The target was a peptidyl-prolyl cis-trans isomerase, an enzyme that speeds rotation about the peptide bond preceding proline. The site was a pocket lined with aromatic residues and bordered by charged side chains and a glycine-rich loop.

Target sequence: MTELIIEDINLGTGDEAKAGQEVTVHYTGWLLDGGQKFDSSKDRNQSFSFPLGAGHVIKGWDQGVQGMKVGGVRKLTIPANLGYGARGAGGVIPPNATLVFEVELLAVN

Starting nanobody and first template: QLQLVESGGGLVQAGGSMRLSCAASRNAGIVEMGWHRQAPGKQRELVAKIDNRGTDYADSVKGRFTISRDNTKNTVYLQMNSLKVEDTAVYYCAADPILEDRTYWGQGTQVTVSS

This is the structural model for those sequences.
Amino acid sequence: MTELIIEDINLGTGDEAKAGQEVTVHYTGWLLDGGQKFDSSKDRNQSFSFPLGAGHVIKGWDQGVQGMKVGGVRKLTIPANLGYGARGAGGVIPPNATLVFEVELLAVN
Amino acid sequence: QLQLVESGGGLVQAGGSMRLSCAASRNAGIVEMGWHRQAPGKQRELVAKIDNRGTDYADSVKGRFTISRDNTKNTVYLQMNSLKVEDTAVYYCAADPILEDRTYWGQGTQVTVSS
């Protein structure tokens, strides 16, 4: 699998997320293989903000969050080349892992 | 946007002990935290790091320094025992969040070991 898969679970009705804006989300992430949850902002009761399109997050997020509208929920299936590649991450993400995220857009800018 | 605040540095005699703390300013998923140090005229070097797989230490501090992490407070500690003059440096906290492709750094805290 080498391409990002984007599925809108719920379409938002608010402002659209565009590169160059700061976005605020809730998210949950799993490994595709085995379904293990590795992170969730909801488990910490703290939303996550980042500048969209700036390389501050993995490539699959910079590509997959663009075009979401506030209130929307997207499922992103992110191949390793748009995630953590062959190296993985700190014993949390194994090498060559495909990631699944549910991302809820809470605010733009 | 992630801020790291170090504390605990200062002056200590050789053979003494010191504990450094570093708290992260937000409750974000953090994959790895660690300590680096920079002595005058030298490059910044890894001292210790901790992630879900365990800990790793520079050879020069093995058996003397212990890194630990309190995930409920997003805080990492460095217990430094049997300090040597060669351990004198500015110590920097570092953190790698899971989603962000970058390392965040603290402002540094001075540790001075006198003979």
């Amino acid at each position: 699998m080498t391409e990002l898969i984007i599925e809108d679970i719920n379409l938002g009705t608010g402002d659209e997320a565009k590169a160059g804006q700061e976005v605020t989300v809730h998210y949950t992430g799993w490994l595709l293989d085995g379904g293990q949850k590795f992170d969730s902002s909801k488990d910490r009761n703290q939303s996550f903000s980042f500048p969209l399109g700036a390389g501050h997050v993995i490539k699959g997020w910079d590509q997959g969050v663009q075009g979401m509208k506030v209130g929307g929920v997207r499922k992103l299936t992110i191949p390793a080349n748009l995630g953590y590649g062959a190296r993985g991450a700190g014993g949390v993400i194994p090498p060559n892992a495909t990631l699944v995220f549910e991302v809820e857009l809470l605010a733009v800018n | 946007q992630l801020q790291l605040v170090e504390s605990g540095g200062g002056l200590v005699q050789a053979g003494g002990s010191m504990r450094l703390s570093c708290a992260a300013s937000r409750n974000a998923g953090i994959v790895e935290m660690g300590w680096h140090r920079q002595a005058p005229g030298k490059q910044r070097e890894l001292v210790a790091k901790i992630d879900n797989r365990g800990t790793d230490y520079a050879d020069s501090v093995k058996g003397r320094f212990t890194i630990s992490r309190d995930n409920t407070k997003n805080t990492v500690y460095l217990q430094m025992n049997s300090l040597k003059v060669e351990d004198t440096a500015v110590y920097y906290c570092a953190a790698d969040p899971i989603l962000e492709d970058r390392t965040y750094w603290g402002q540094g805290t001075q540790v001075t070991v006198s003979s």

None of these nanobodies was made or assayed; their structures and binding effects were all predicted. Numbering is sequential along each chain, not by an antibody scheme.

The first candidate combined G29H and L99W. Binder Gly29, in CDR1, grazed target Asp39, while Leu99, in CDR3, sat against target Tyr27, Phe48, Trp61 and Phe101 and shared a backbone hydrogen bond with Ile58. Predicted affinity decreased, and no reliable pose emerged. Tryptophan may have overfilled the pocket, though neither mutation was tried alone.

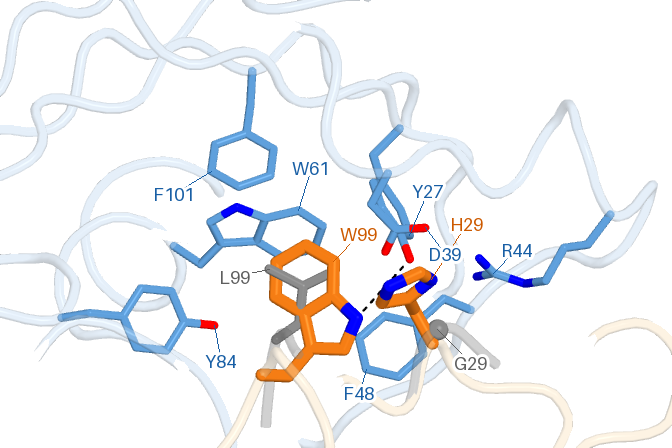
L99W and G29H, with old side chains in gray, new ones in orange and target residues, including Tyr27, Asp39 and Trp61, in blue. These views use one predicted model apiece and draw its polar contacts as dashes; only those that persist from model to model count as bonds in the text.

E100H replaced a CDR3 glutamate that rested on target Phe48. This candidate underperformed in silico and could not be placed with confidence. Glutamate's charge or its flexible stem may have suited the spot better than a ring.

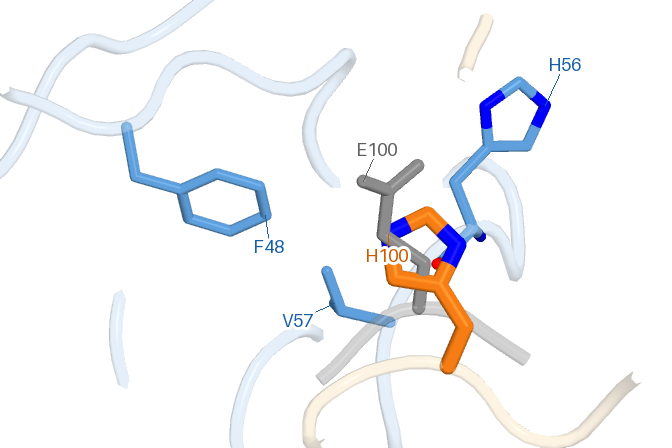
E100H beside target Phe48, His56 and Val57.

G29D put an acid at the glycine that brushed target Asp39. Predicted affinity was essentially unchanged, and the template was kept. The aspartate only skimmed target Asp39 and Arg44, probably too lightly to matter.

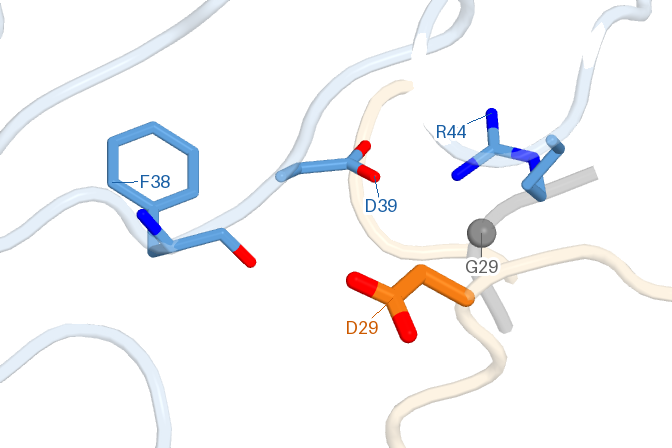
G29D with target Phe38, Asp39 and Arg44.

N52D and E100D changed a CDR2 asparagine in faint contact with target Gly90 and Val92, and the glutamate on target Phe48. The pair was predicted to bind worse, with no dependable pose. Aspartate kept the charge at binder position 100 but shortened its reach, a possible cause that could not be separated from N52D.

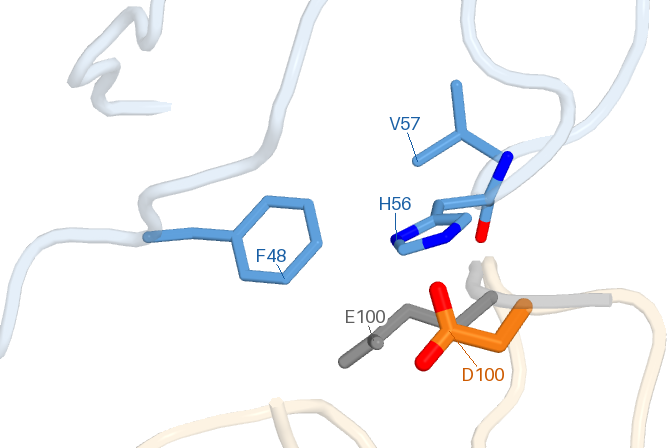
E100D near target Phe48, His56 and Val57.

A28K and R53K placed lysines where binder Ala28 (CDR1) grazed target Arg44 and binder Arg53 (CDR2) lay against target Gly90. Predicted affinity fell, and the geometry was uncertain. Repulsion between the new Lys28 and target Arg44 was one plausible contributor.

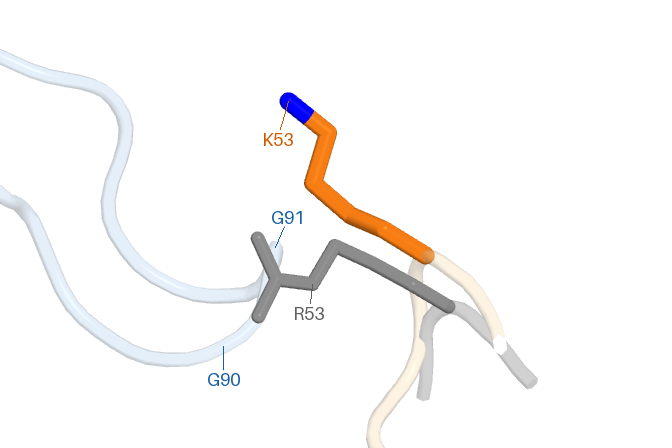
R53K next to target Gly90 and Gly91.

R26H altered a CDR1 arginine with no consistent target partner. The candidate performed about as well as the template in silico and was not adopted. The histidine leaned on target Arg44, a contact that apparently added little.

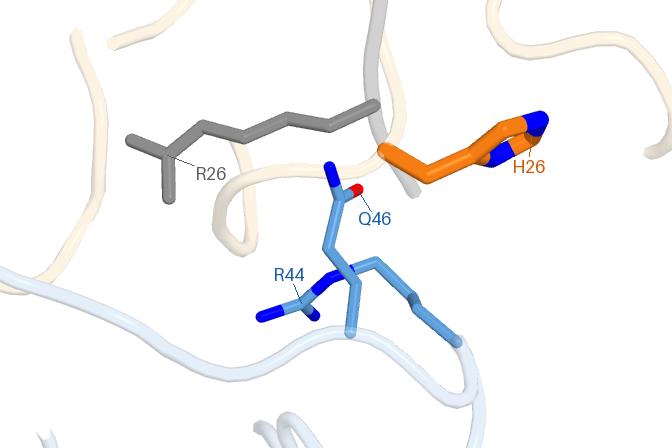
R26H with target Arg44 and Gln46, the old binder overlaid on the new pose.

L99F exchanged the leucine nestled among target Tyr27, Phe48, Trp61 and Phe101. Modelled affinity decreased, and no convincing complex formed. Since phenylalanine is also hydrophobic, size or shape was the likely problem, consistent with the tryptophan candidate.

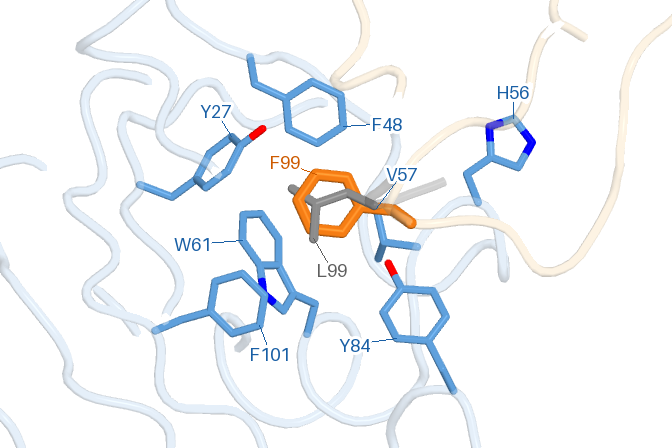
L99F among target Tyr27, Phe48, Trp61 and Phe101.

N52S came with I98Y. Binder Asn52 skimmed target Gly90 and Val92, whereas Ile98, in CDR3, fitted against target Phe38, Asp39, Tyr84, Val92 and Ile93, its backbone hydrogen-bonded to Tyr84. The candidate underperformed in silico, leaving its pose unresolved. That enclosed space may have been too small for tyrosine.

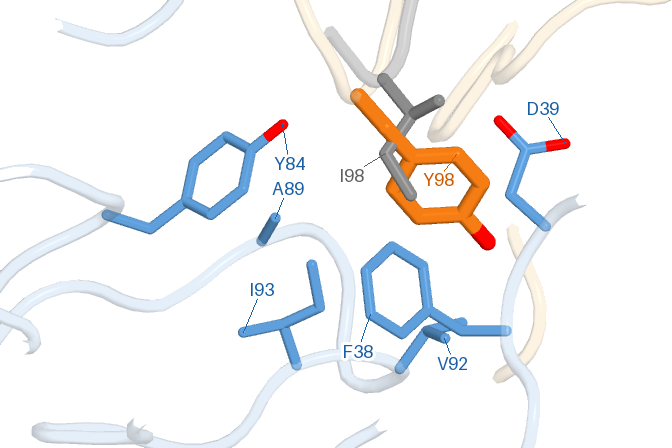
I98Y amid target Phe38, Tyr84, Val92 and Ile93.

A28W and I98R replaced the alanine at the edge of target Arg44 and the same enclosed isoleucine. Predicted binding was worse, with no trustworthy structure. Burying arginine's charge among mostly nonpolar groups was probably costly, although the tryptophan could also have interfered.

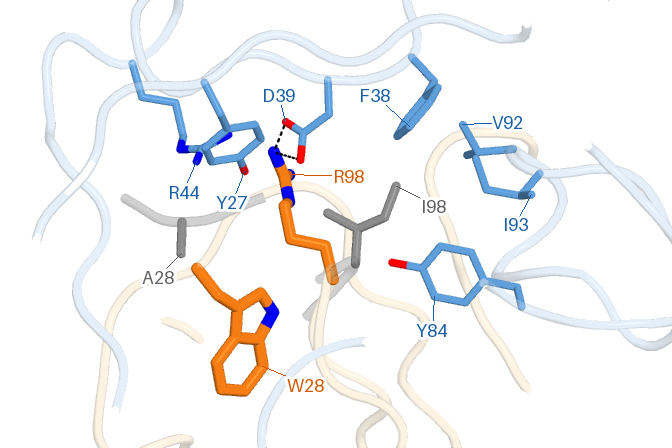
I98R and A28W with target Phe38, Arg44, Tyr84 and Ile93.

I98F and R102N changed that isoleucine, set against target Phe38 and Ile93, and a CDR3 arginine lacking a stable contact. Predicted affinity decreased, and the binder's placement was unclear. All three larger residues tried at binder position 98 had accompanied losses, suggesting crowding, though each came with a second mutation.

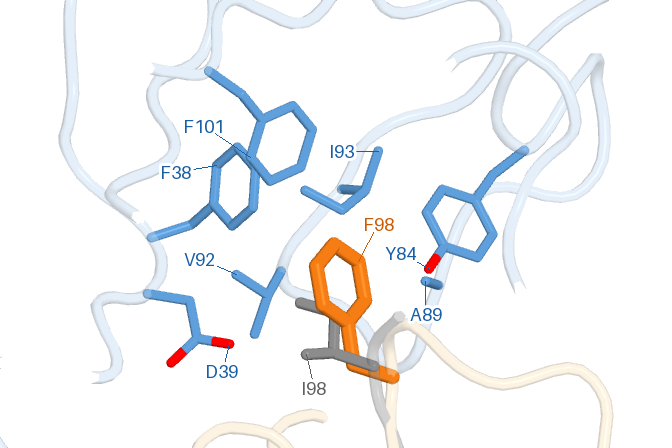
I98F among target Phe38, Tyr84, Ile93 and Phe101.

D51N and R53L neutralized two CDR2 residues that both lay on target Gly90. This candidate outperformed the template in silico and replaced it. Binder Asn51 stayed on Gly90, while Leu53 covered both target Gly90 and Gly91. Uncharged side chains may have suited a glycine stretch that offered no countercharge, but their separate contributions were unknown.

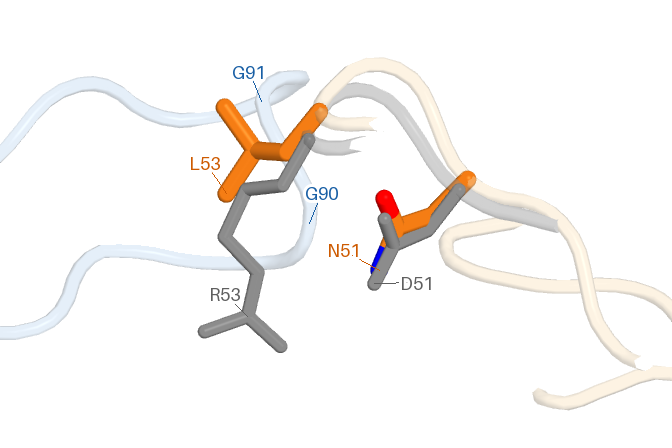
R53L and D51N at target Gly90 and Gly91, the old binder overlaid on the new pose.

G29I was paired with I98L. In the new template, Gly29 brushed target Phe38 and Asp39, and binder Ile98 contacted target Phe38, Asp39, Val92 and Ile93 while hydrogen-bonding to Tyr84. Predicted affinity increased, and both mutations were carried forward. Ile29 settled against target Asp39, and Leu98 kept the old contacts while also packing against target Tyr84. Binder Asn27 gained a backbone hydrogen bond to target Arg44, although packing was lost between binder Arg26 and that arginine, and between binder Leu99 and target Ile58. Leucine's different branching, the added surface at position 29, or both may have improved the fit.

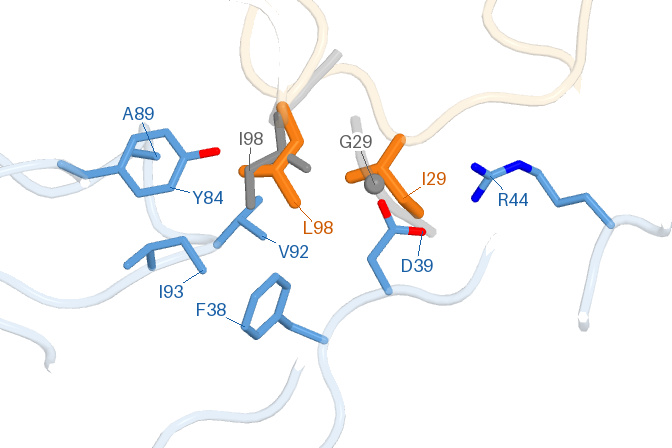
I98L and G29I with target Phe38, Asp39, Tyr84 and Val92.

A28D introduced an acid where alanine had only just reached target Arg44. The candidate was predicted to bind better and became the template. Asp28 formed a salt bridge with that arginine, and binder Arg26 came to rest on target Gln46. The charge pairing probably outweighed the loss of binder Asn27's backbone hydrogen bond.

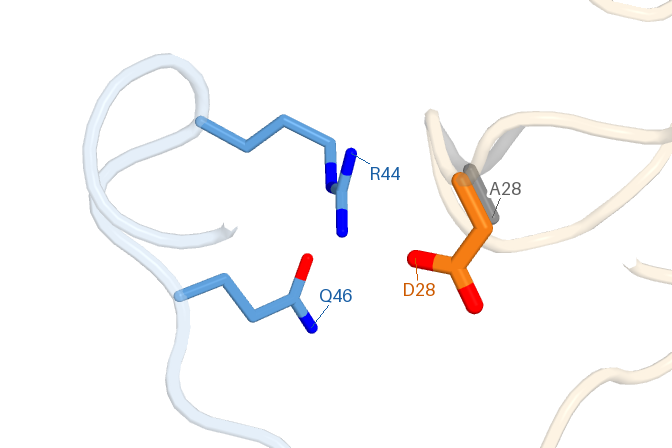
A28D beside target Arg44 and Gln46.

D101R reversed the charge of a CDR3 residue that shared a main-chain hydrogen bond with target His56. Predicted affinity rose, so the mutation joined the template. Arg101 preserved that bond and also lay along target His56 and Val57, while binder Arg102 lost a hydrogen bond to the histidine. The longer side chain likely supplied packing beyond aspartate's reach.

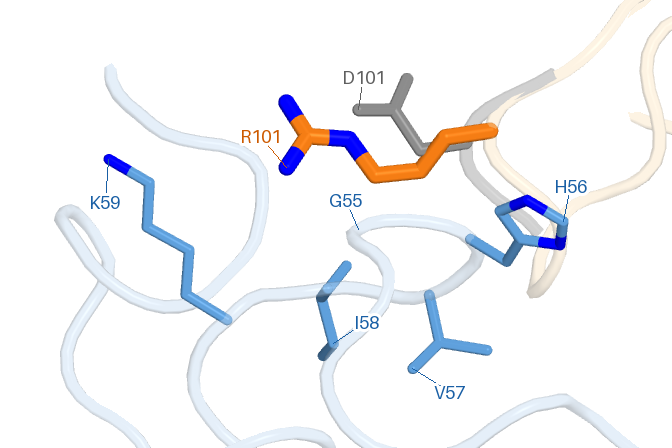
D101R alongside target His56, Val57 and Lys59.

N51E and L53F enlarged the asparagine on target Gly90 and the leucine spanning target Gly90 and Gly91. Predicted affinity decreased sharply, and the template stood. Phe53 still met both glycines, but Glu51 hardly reached target Gly90. Binder Val31 lost its contact with that glycine, and binder Asn52 lost both its backbone hydrogen bond to it and its packing against target Gly91. Added bulk, charge or both may have pushed the binder off this loop.

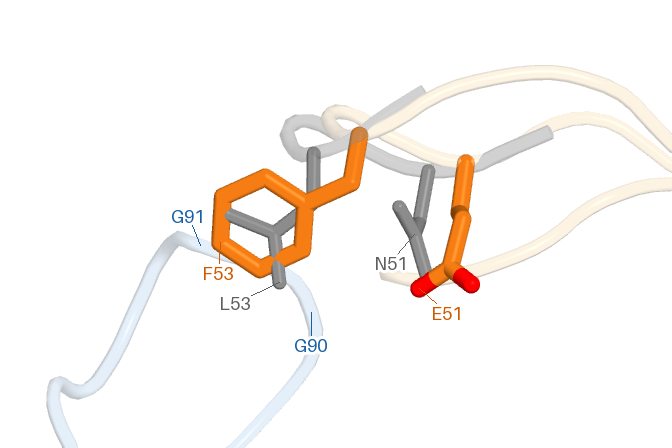
L53F and N51E at target Gly90 and Gly91.

D28P and I29N replaced the aspartate paired with target Arg44 and the isoleucine against target Asp39. The candidate underperformed in silico and was set aside. Pro28 merely grazed target Arg44, while Asn29 kept the Asp39 contact and hydrogen-bonded to the backbone of target Phe38. Binder Asn27 also regained its backbone bond to target Arg44, but these additions apparently did not make up for the missing salt bridge or other costs of the pair.

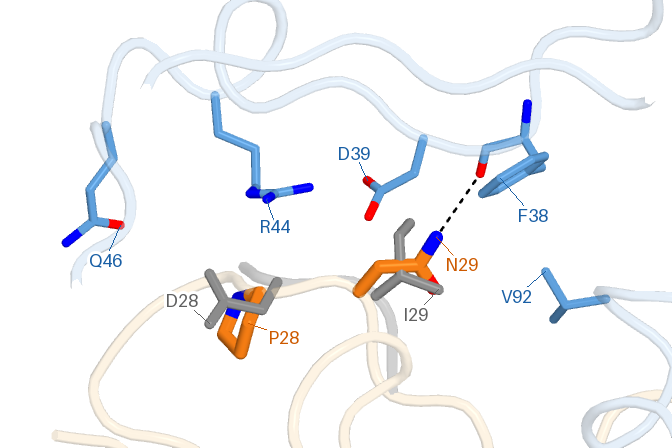
I29N and D28P with target Phe38, Asp39 and Arg44.

The best design overall carried A28D, G29I, D51N, R53L, I98L and D101R. It was predicted to bind far better than the starting nanobody, with a confidently modelled interface.

Final sequence: QLQLVESGGGLVQAGGSMRLSCAASRNDIIVEMGWHRQAPGKQRELVAKINNLGTDYADSVKGRFTISRDNTKNTVYLQMNSLKVEDTAVYYCAADPLLERRTYWGQGTQVTVSS

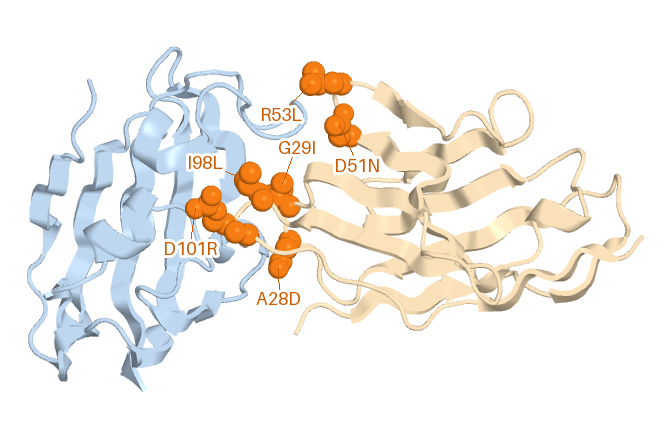
The final complex, with the target in pale blue, the binder in pale orange and side chains that differ from the start as orange spheres.

For this target, the predictions favored a CDR3 anchored by medium-sized aliphatic side chains: Leu98 against target Phe38, Tyr84, Val92 and Ile93, and Leu99 in the aromatic pocket. Beside them, they favored glutamate at binder position 100, on target Phe48, and arginine at 101, along target His56 and Val57. In CDR1, the clearest preference was for an acid at 28 facing target Arg44. Isoleucine at 29, leucine at 98 and the neutral Asn51 and Leu53 on the target's glycine-rich loop were supported only through paired mutations. The predictions argued against phenylalanine at 99 and histidine at 100. Less conclusively, they also disfavored tryptophan at 99, aromatic or charged residues at 98, a shorter acid at 100, giving up the acid at 28, and added bulk with charge at 51 and 53.